# Designing a minibinder against a gamma-glutamylcyclotransferase AIG2-like protein

The target is a gamma-glutamylcyclotransferase AIG2-like domain-containing protein from Deferribacterales.

Target sequence: MIIFVYGTLMKGFSGHNEYLTGKEPEAKGYIKGELFHLPEGYPIAIENSVSEVYGEIYCVTEESLFRIREYEDIDEADPLYIEKAVKVYTDREVVQAAVFLASKRYEKQIREKGVPVLSGRWRDFIL

Starting binder: SDGGVTIEARKGLRHAARAMRNAERTDDPGQRRLLLRQVLSILDYLERRADEILREFGPSPALSAMRRQLAEIRRAYDRAR

Predicted structure:
């Protein structure tokens, strides 16, 4: 399974330490979308053609993906994140990966409450 | 909603707790500082949010649980900073 992560699951953050322990990214790249920082301490991306959201690609087992899906709360009745297969643009190729993106239901609230991360690079924003 | 305690707030609490545990376990001073800064930012926001929830929705079991967890994380933060 190939995933793309752009927040707390990136190398050097607490989610990586717990869910991707000791793993190196297969590549770096971006998806098409807009990135927001939520004041509750984590980012969320809205998929669209407006900008770029930068992150890391990982190859994970089904077991790891199951644990990551729990971490992203996708089984909630009204989930904040949805899982979707998208194109990730790297310096060498375009890769299909699963990504956790804003549910359409929450886009308005995210735009109202979230801080736009105009660079699309949450690591730089939070550091 | 659950007494005004949103899914975002519950996820934020989990992030703060995790960051605090990682800060307590790491031997890297740079990583510790980053993690503690993240914990403080979340605590400051969610403590204010809890006050707003109380004013708008009144007391509830969910809000009480949120406040207890915030207090626990704050105590750990104060010990570690």
């Amino acid at each position: 399974m190939i995933i793309f992560v752009y927040g707390t699951l990136m190398k050097g953050f607490s989610g990586h330490n717990e869910y991707l322990t000791g793993k190196e990214p297969e590549a770096k790249g971006y998806i098409k979308g807009e990135l927001f920082h939520l004041p509750e301490g984590y980012p969320i991306a809205i998929e669209n053609s407006v900008s770029e959201v930068y992150g890391e690609i990982y190859c994970v087992t089904e077991e790891s993906l199951f644990r990551i899906r729990e971490y992203e709360d996708i089984d909630e009745a009204d989930p904040l994140y949805i899982e979707k297969a998208v194109k990730v643009y790297t310096d060498r190729e375009v890769v299909q990966a699963a990504v956790f993106l804003a549910s359409k239901r929450y886009e308005k609230q995210i735009r109202e409450k979230g801080v736009p991360v105009l660079s699309g690079r949450w690591r730089d924003f939070i550091l | 909603s659950d007494g005004g305690v949103t899914i975002e707030a519950r996820k934020g609490l989990r992030h703060a707790a995790r960051a605090m545990r990682n800060a307590e376990r790491t031997d890297d001073p740079g990583q510790r500082r980053l993690l503690l800064r993240q914990v403080l930012s979340i605590l400051d926001y969610l403590e204010r949010r809890a006050d707003e929830i109380l004013r708008e929705f009144g007391p509830s079991p969910a809000l009480s649980a949120m406040r207890r967890q915030l207090a626990e994380i704050r105590r750990a933060y104060d010990r570690a900073r």

All structures and outcomes here are computed predictions, and none has been confirmed by experiment.

## Where the binder's helices meet target Glu40

Trial 1 makes G12R in the starting design, which is the first parent, or best design so far. The edit is expected to weaken the complex greatly. Binder Gly12, in helix 1, only grazes target Glu40 and Tyr42, and with arginine there the binder has no reliable pose. A close approach may leave no room for a long side chain.

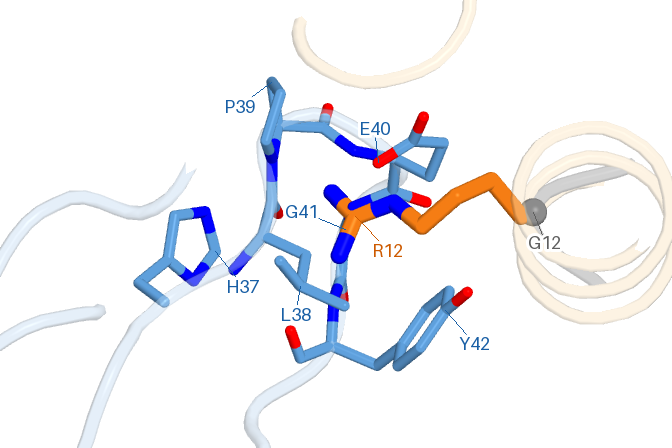
G12R is laid onto the parent's pose near target Glu40 and Tyr42, with the old residue gray, the new one orange and target residues blue. The close-ups each come from a single predicted structure, whose polar contacts are dashed; the text follows the consensus of the predictions, so the two can differ.

In trial 2, G12W renders the binder far less sticky in the prediction. Again the placement is uncertain. Arginine and tryptophan differ in chemistry but share bulk, which points to crowding.

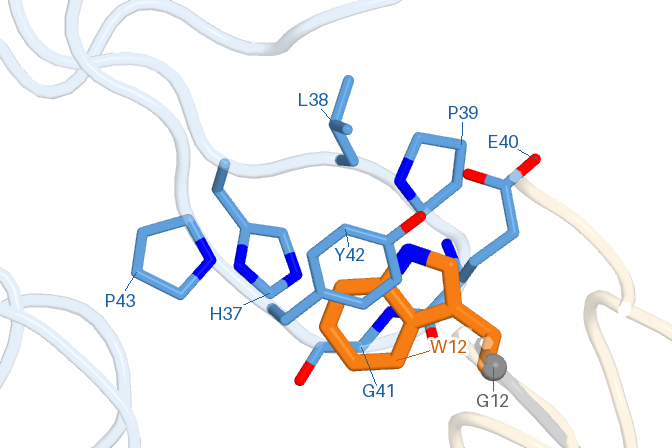
G12W is laid onto the parent's pose beside target Glu40, Gly41 and Tyr42.

Trial 3 pairs R25N with L46R, and binding would probably be severely compromised. Binder Arg25, in helix 1, has no steady target contact, and Leu46, in helix 2, just brushes target Glu40. The variant has no dependable pose, and these sparse contacts do not explain why.

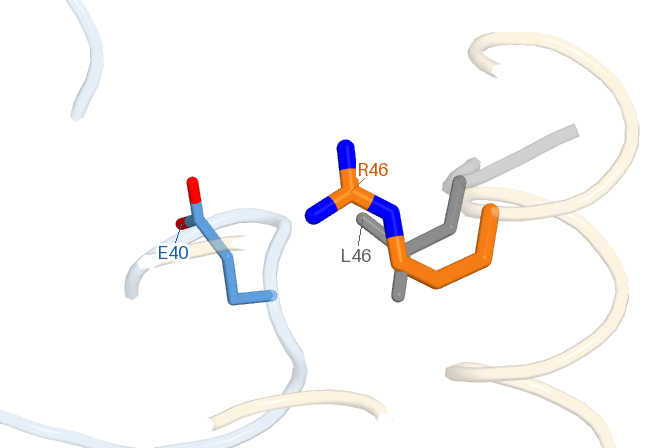
L46R is shown with target Glu40.

## Helix 2 and the target's C-terminal end

Trial 4 combines L34F and Q38Y, which are predicted to be highly beneficial for binding. Binder Leu34 rests against target Leu127, whereas Phe34 also reaches Phe13 and Ile126. Binder Gln38 only skims the target, whereas Tyr38 lies against target Gly41 and Ile126 and hydrogen-bonds to the Gly41 backbone.

The rings plausibly cover hydrophobic surface that the earlier side chains left open. The gain comes even though binder Ile7 loses its packing with target Tyr106 and binder Glu8 its salt bridge to target Lys113. Both edits enter the parent.

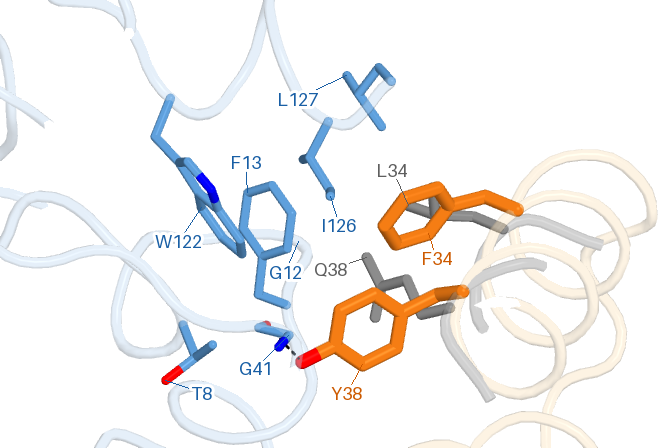
L34F and Q38Y are shown with target Phe13, Gly41, Ile126 and Leu127.

In trial 5, I42H is expected to weaken the complex considerably. Binder Ile42 sits against target Gly41, and histidine keeps that contact and adds Glu40. The contacts alone do not explain the loss, though a polar ring may suit this spot less well than an aliphatic side chain.

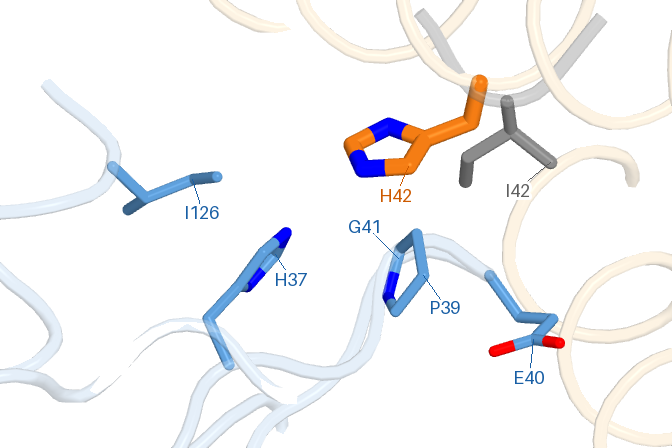
I42H is shown beside target Glu40 and Gly41.

Trial 6 makes Q31T and F34V, leaving a binder modelled as much less sticky. Binder Gln31 hydrogen-bonds to the backbone of target Gly12, but Thr31 makes no steady contact. Val34 gives up the ring's packing and scarcely reaches target Leu127. Both replacements seem too short, although their shares of the loss cannot be separated.

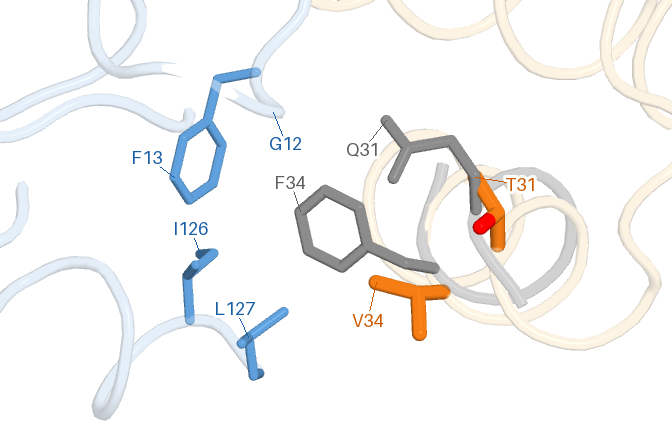
F34V and Q31T are shown with target Gly12, Phe13, Ile126 and Leu127.

## Helix 1 against target Thr8, Tyr42 and Tyr71

With H15L, in trial 7, binding would probably be badly compromised. Leucine packs against target Thr8, Tyr42 and Tyr71, just as binder His15 does, but the neighboring polar contacts shift. Binder Glu8 loses its backbone hydrogen bond to target Tyr42, and binder Lys11 its bond to the target Tyr71 backbone. Binder Arg18 trades its salt bridge with target Glu18 for a hydrogen bond to Tyr19.

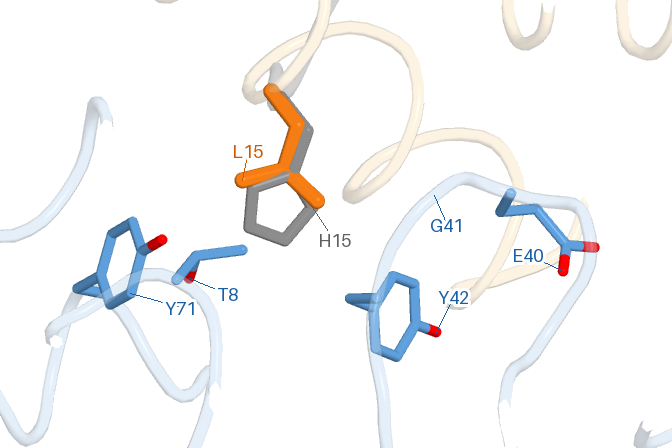
H15L is shown among target Thr8, Tyr42 and Tyr71.

Trial 8, H15F, is also predicted to be very harmful to binding. Phenylalanine touches the same target residues and spares those polar contacts, so their loss cannot be the general explanation. Both replacements remove histidine's ring nitrogens, suggesting that a site lined with hydroxyl-bearing residues favors a compact, polar ring.

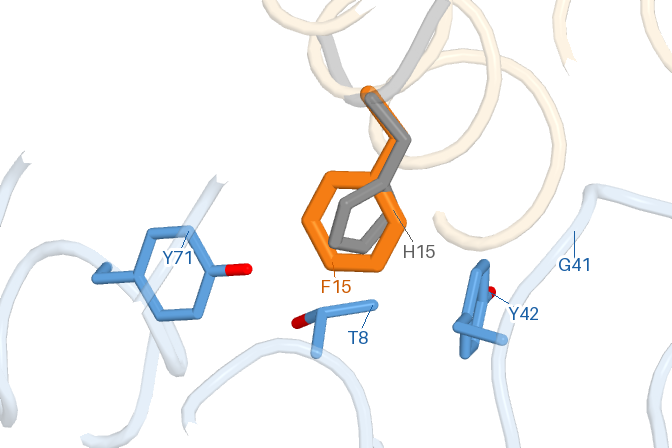
H15F is shown among target Thr8, Tyr42 and Tyr71.

## The target surface from Gly12 to Tyr19 and its neighbors

In trial 9, F34A is expected to weaken the complex. Alanine loses the packing against target Phe13, Ile126 and Leu127, and binder Gln31 lets go of the target Gly12 backbone. This single edit supports a contribution from Phe34 itself, probably through covering the hydrophobic patch and steadying its neighbor.

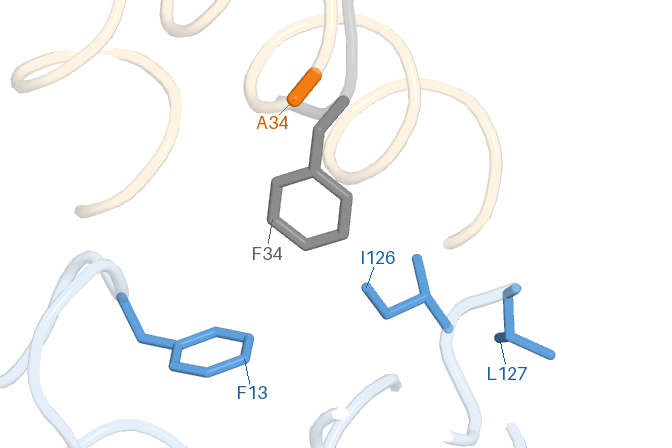
F34A is shown facing target Phe13, Ile126 and Leu127.

Trial 10 joins R18Q to F34L and makes the binder less sticky in the model. Binder Arg18 packs against target Ser14, Glu18 and Tyr71 and forms a salt bridge with Glu18. Glutamine replaces that bridge with hydrogen bonds to Ser14 and Tyr71, while binder Leu34 hardly meets target Leu127. New bonds from binder Arg14 and His15 to target Tyr71 do not compensate, and either edit could be responsible.

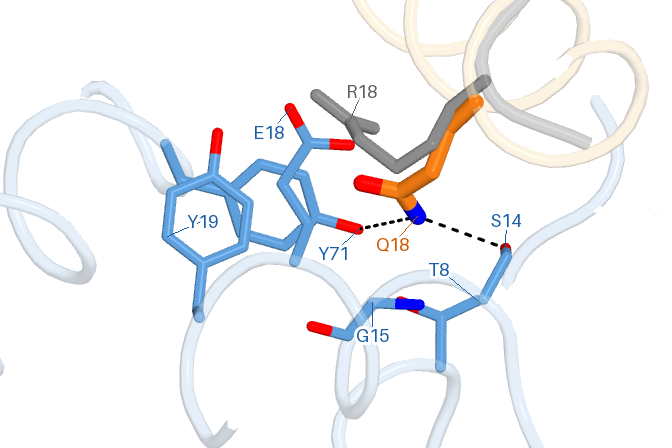
R18Q is shown with target Ser14, Glu18 and Tyr71.

If R37E and Y38L are made, as in trial 11, binding would probably suffer greatly. Binder Arg37 only brushes target Ile126 and Leu127, and glutamate makes no steady contact. Leu38 loses tyrosine's hydrogen bond to target Gly41 and most of its packing. Binder Ile7 and Glu8 regain their contacts with target Tyr106 and Lys113, to no avail. The missing tyrosine is a plausible cause, but the charge reversal may matter too.

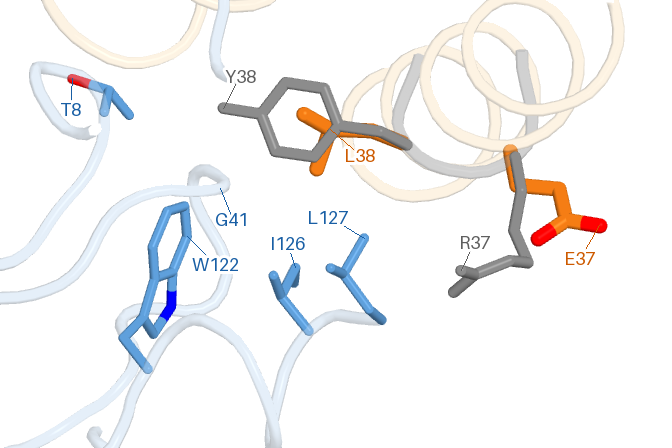
Y38L and R37E are shown near target Gly41, Ile126 and Leu127.

For binding, L35R in trial 12 is predicted to be very harmful. Binder Leu35 lightly touches target Ser14. Arginine instead hydrogen-bonds to the target Gly12 backbone, while binder Gln31 loses its bond there. One bond thus replaces another, perhaps at the cost of confining a charged, flexible side chain.

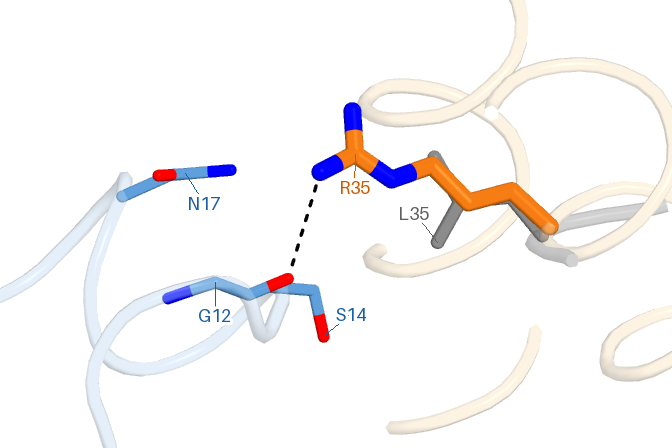
L35R is shown with target Gly12, Ser14 and Asn17.

## Along the face of helix 1 and across to helix 2

Trial 13 makes G12N, which is expected to weaken the complex sharply. Asparagine is much smaller than arginine or tryptophan, yet it too leaves the binder without a trustworthy pose. The space beside target Glu40 and Tyr42 apparently cannot take even a modest side chain.

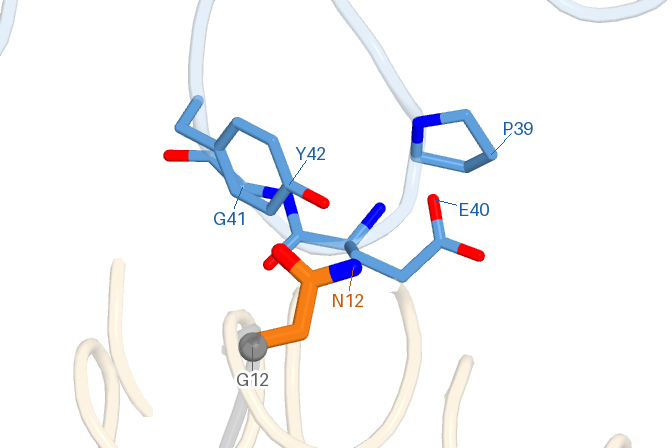
G12N is laid onto the parent's pose beside target Glu40 and Tyr42.

In trial 14, R18Y leaves the binder less sticky by prediction. Tyrosine packs against target Glu18, Tyr19 and Tyr71 and hydrogen-bonds to Tyr19, but cannot form arginine's salt bridge. As with glutamine, extra hydrogen bonds appear nearby without rescuing the design. Both results fit a preference for positive charge opposite target Glu18.

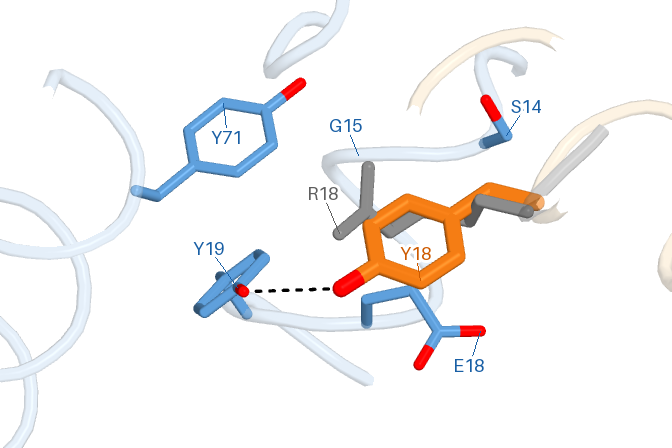
R18Y is shown with target Glu18, Tyr19 and Tyr71.

With N22Q, in trial 15, binding would probably improve. Binder Asn22 packs against target Ser14 and hydrogen-bonds to Asn17. Glutamine keeps both interactions, adding packing against Asn17 and a hydrogen bond to the Ser14 backbone. One more methylene seems to bring the same amide within better reach. N22Q joins the parent.

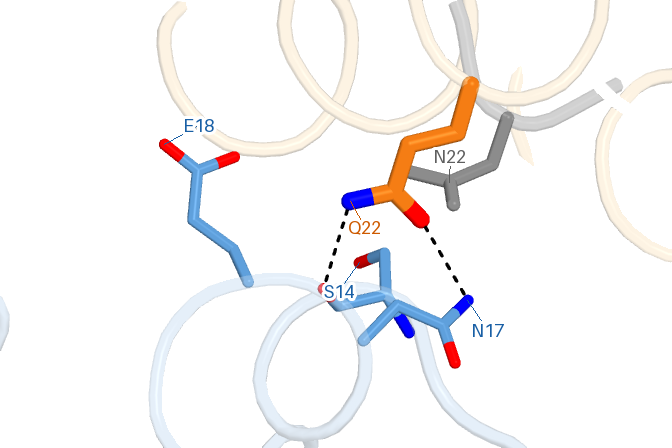
N22Q is shown with target Ser14, Asn17 and Glu18.

Trial 16 combines I7F and Y38I, a pair predicted to harm binding severely. In the parent, binder Ile7 skims target Tyr42, Asp78, Leu80 and Tyr106, while binder Tyr38 packs and hydrogen-bonds at target Gly41. The variant cannot be placed with confidence. This echoes the earlier removal of Tyr38, but neither trial isolates that change.

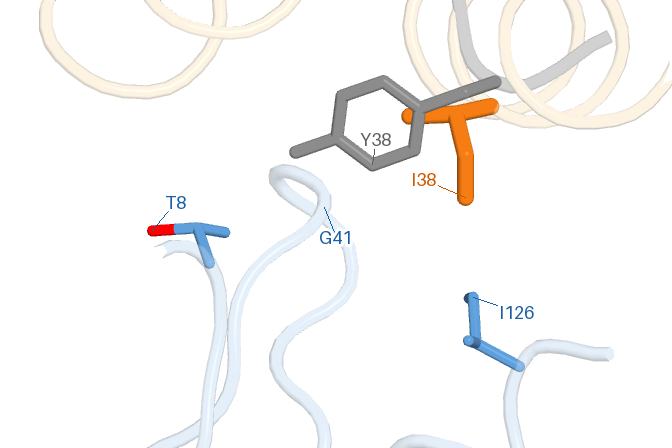
Y38I is shown near target Thr8, Gly41 and Ile126.

In trial 17, Q22W and I42V are expected to weaken the complex. Binder Trp22 packs against target Ser14, Asn17 and Glu18 and hydrogen-bonds to Glu18, but loses glutamine's bonds to Ser14 and Asn17. Binder Val42 contacts target Glu40 in place of Gly41. Either the lost amide or the smaller aliphatic side chain could account for the decline.

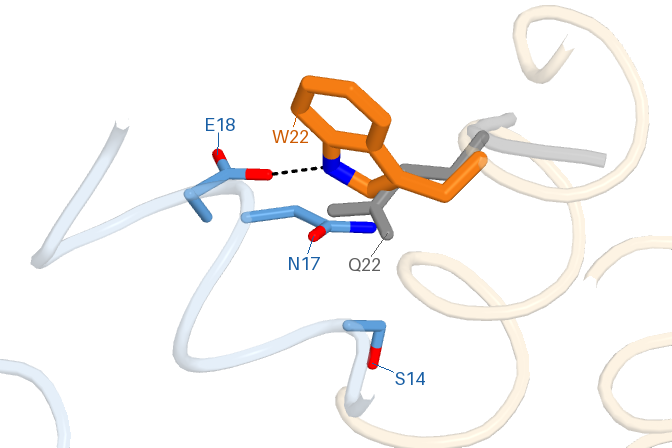
Q22W is shown with target Ser14, Asn17 and Glu18.

## The start of helix 1

Trial 18, E8F, renders the binder stickier in the prediction. In the parent, binder Glu8 rests against target Glu40, with no salt bridge to Lys113. Phenylalanine keeps the Glu40 contact and the backbone hydrogen bond to target Tyr42. It also reaches target Leu38, Leu80, Tyr106, Gln109, Ile110 and Lys113, while binder Ile7 settles against Leu80 and Tyr106.

The ring appears to fill a largely hydrophobic pocket, and removing a negative charge beside target Glu40 may help too. E8F is carried forward.

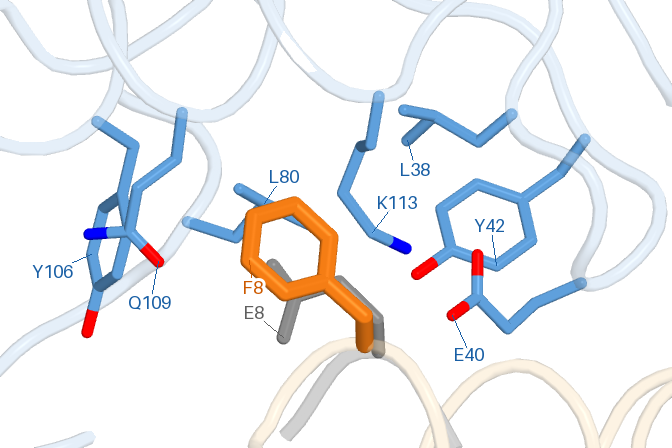
E8F is shown among target Leu38, Glu40, Leu80, Tyr106, Gln109 and Lys113.

With A9N, in trial 19, binding would probably be about the same. Binder Ala9 barely meets target Glu40, and asparagine hydrogen-bonds to it, but binder Phe8 loses contact with target Lys113. The new bond may do little more than replace bonds to water. The parent keeps Ala9.

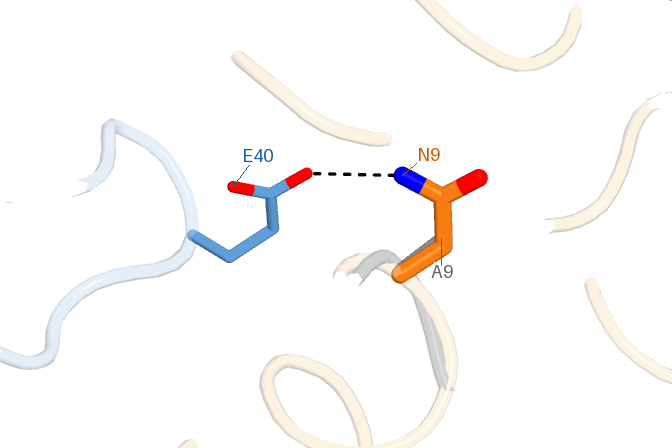
A9N is shown with target Glu40.

## What the target wants from a binder

The best design carries E8F, N22Q, L34F and Q38Y. Its interface is modelled with confidence, and it is predicted to bind far better than the starting design.

Final binder: SDGGVTIFARKGLRHAARAMRQAERTDDPGQRRFLLRYVLSILDYLERRADEILREFGPSPALSAMRRQLAEIRRAYDRAR

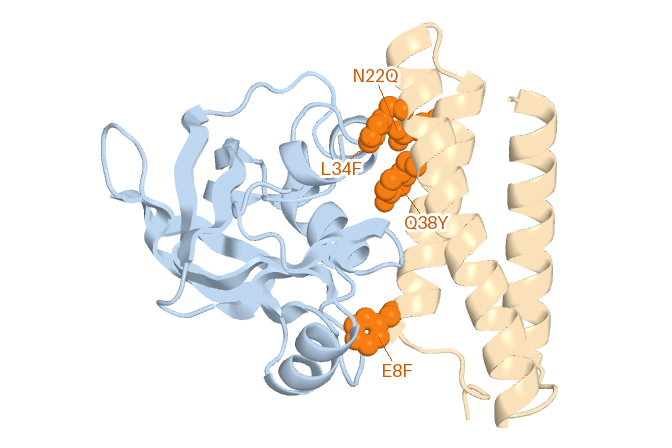
The final complex is shown with the target pale blue, the binder pale orange and the changed side chains as orange spheres.

The predictions favor aromatic side chains at the target's hydrophobic sites. Binder Phe8 occupies the pocket around target Leu38, Leu80, Tyr106 and Ile110, and binder Phe34 covers target Phe13 and Leu127. Binder Tyr38 packs and hydrogen-bonds at target Gly41, although its contribution is never tested alone. Beside that same glycine, isoleucine is the preferred residue at binder position 42.

Along helix 1, the predictions favor polar side chains of the proper reach: binder His15 among target Thr8, Tyr42 and Tyr71, binder Arg18 opposite target Glu18, and binder Gln22 at target Ser14 and Asn17. Binder Lys11 and Arg14 form salt bridges with target Asp73, and binder Tyr45 packs against target Pro39 and Glu40, but these positions are not varied.

The predictions disfavor replacing binder Gly12 with the larger residues tried, making position 15 purely hydrophobic, shrinking Phe34, or placing arginine at 35 or histidine at 42. They reward a new contact mainly when its chemistry suits the site and it does not displace a useful one.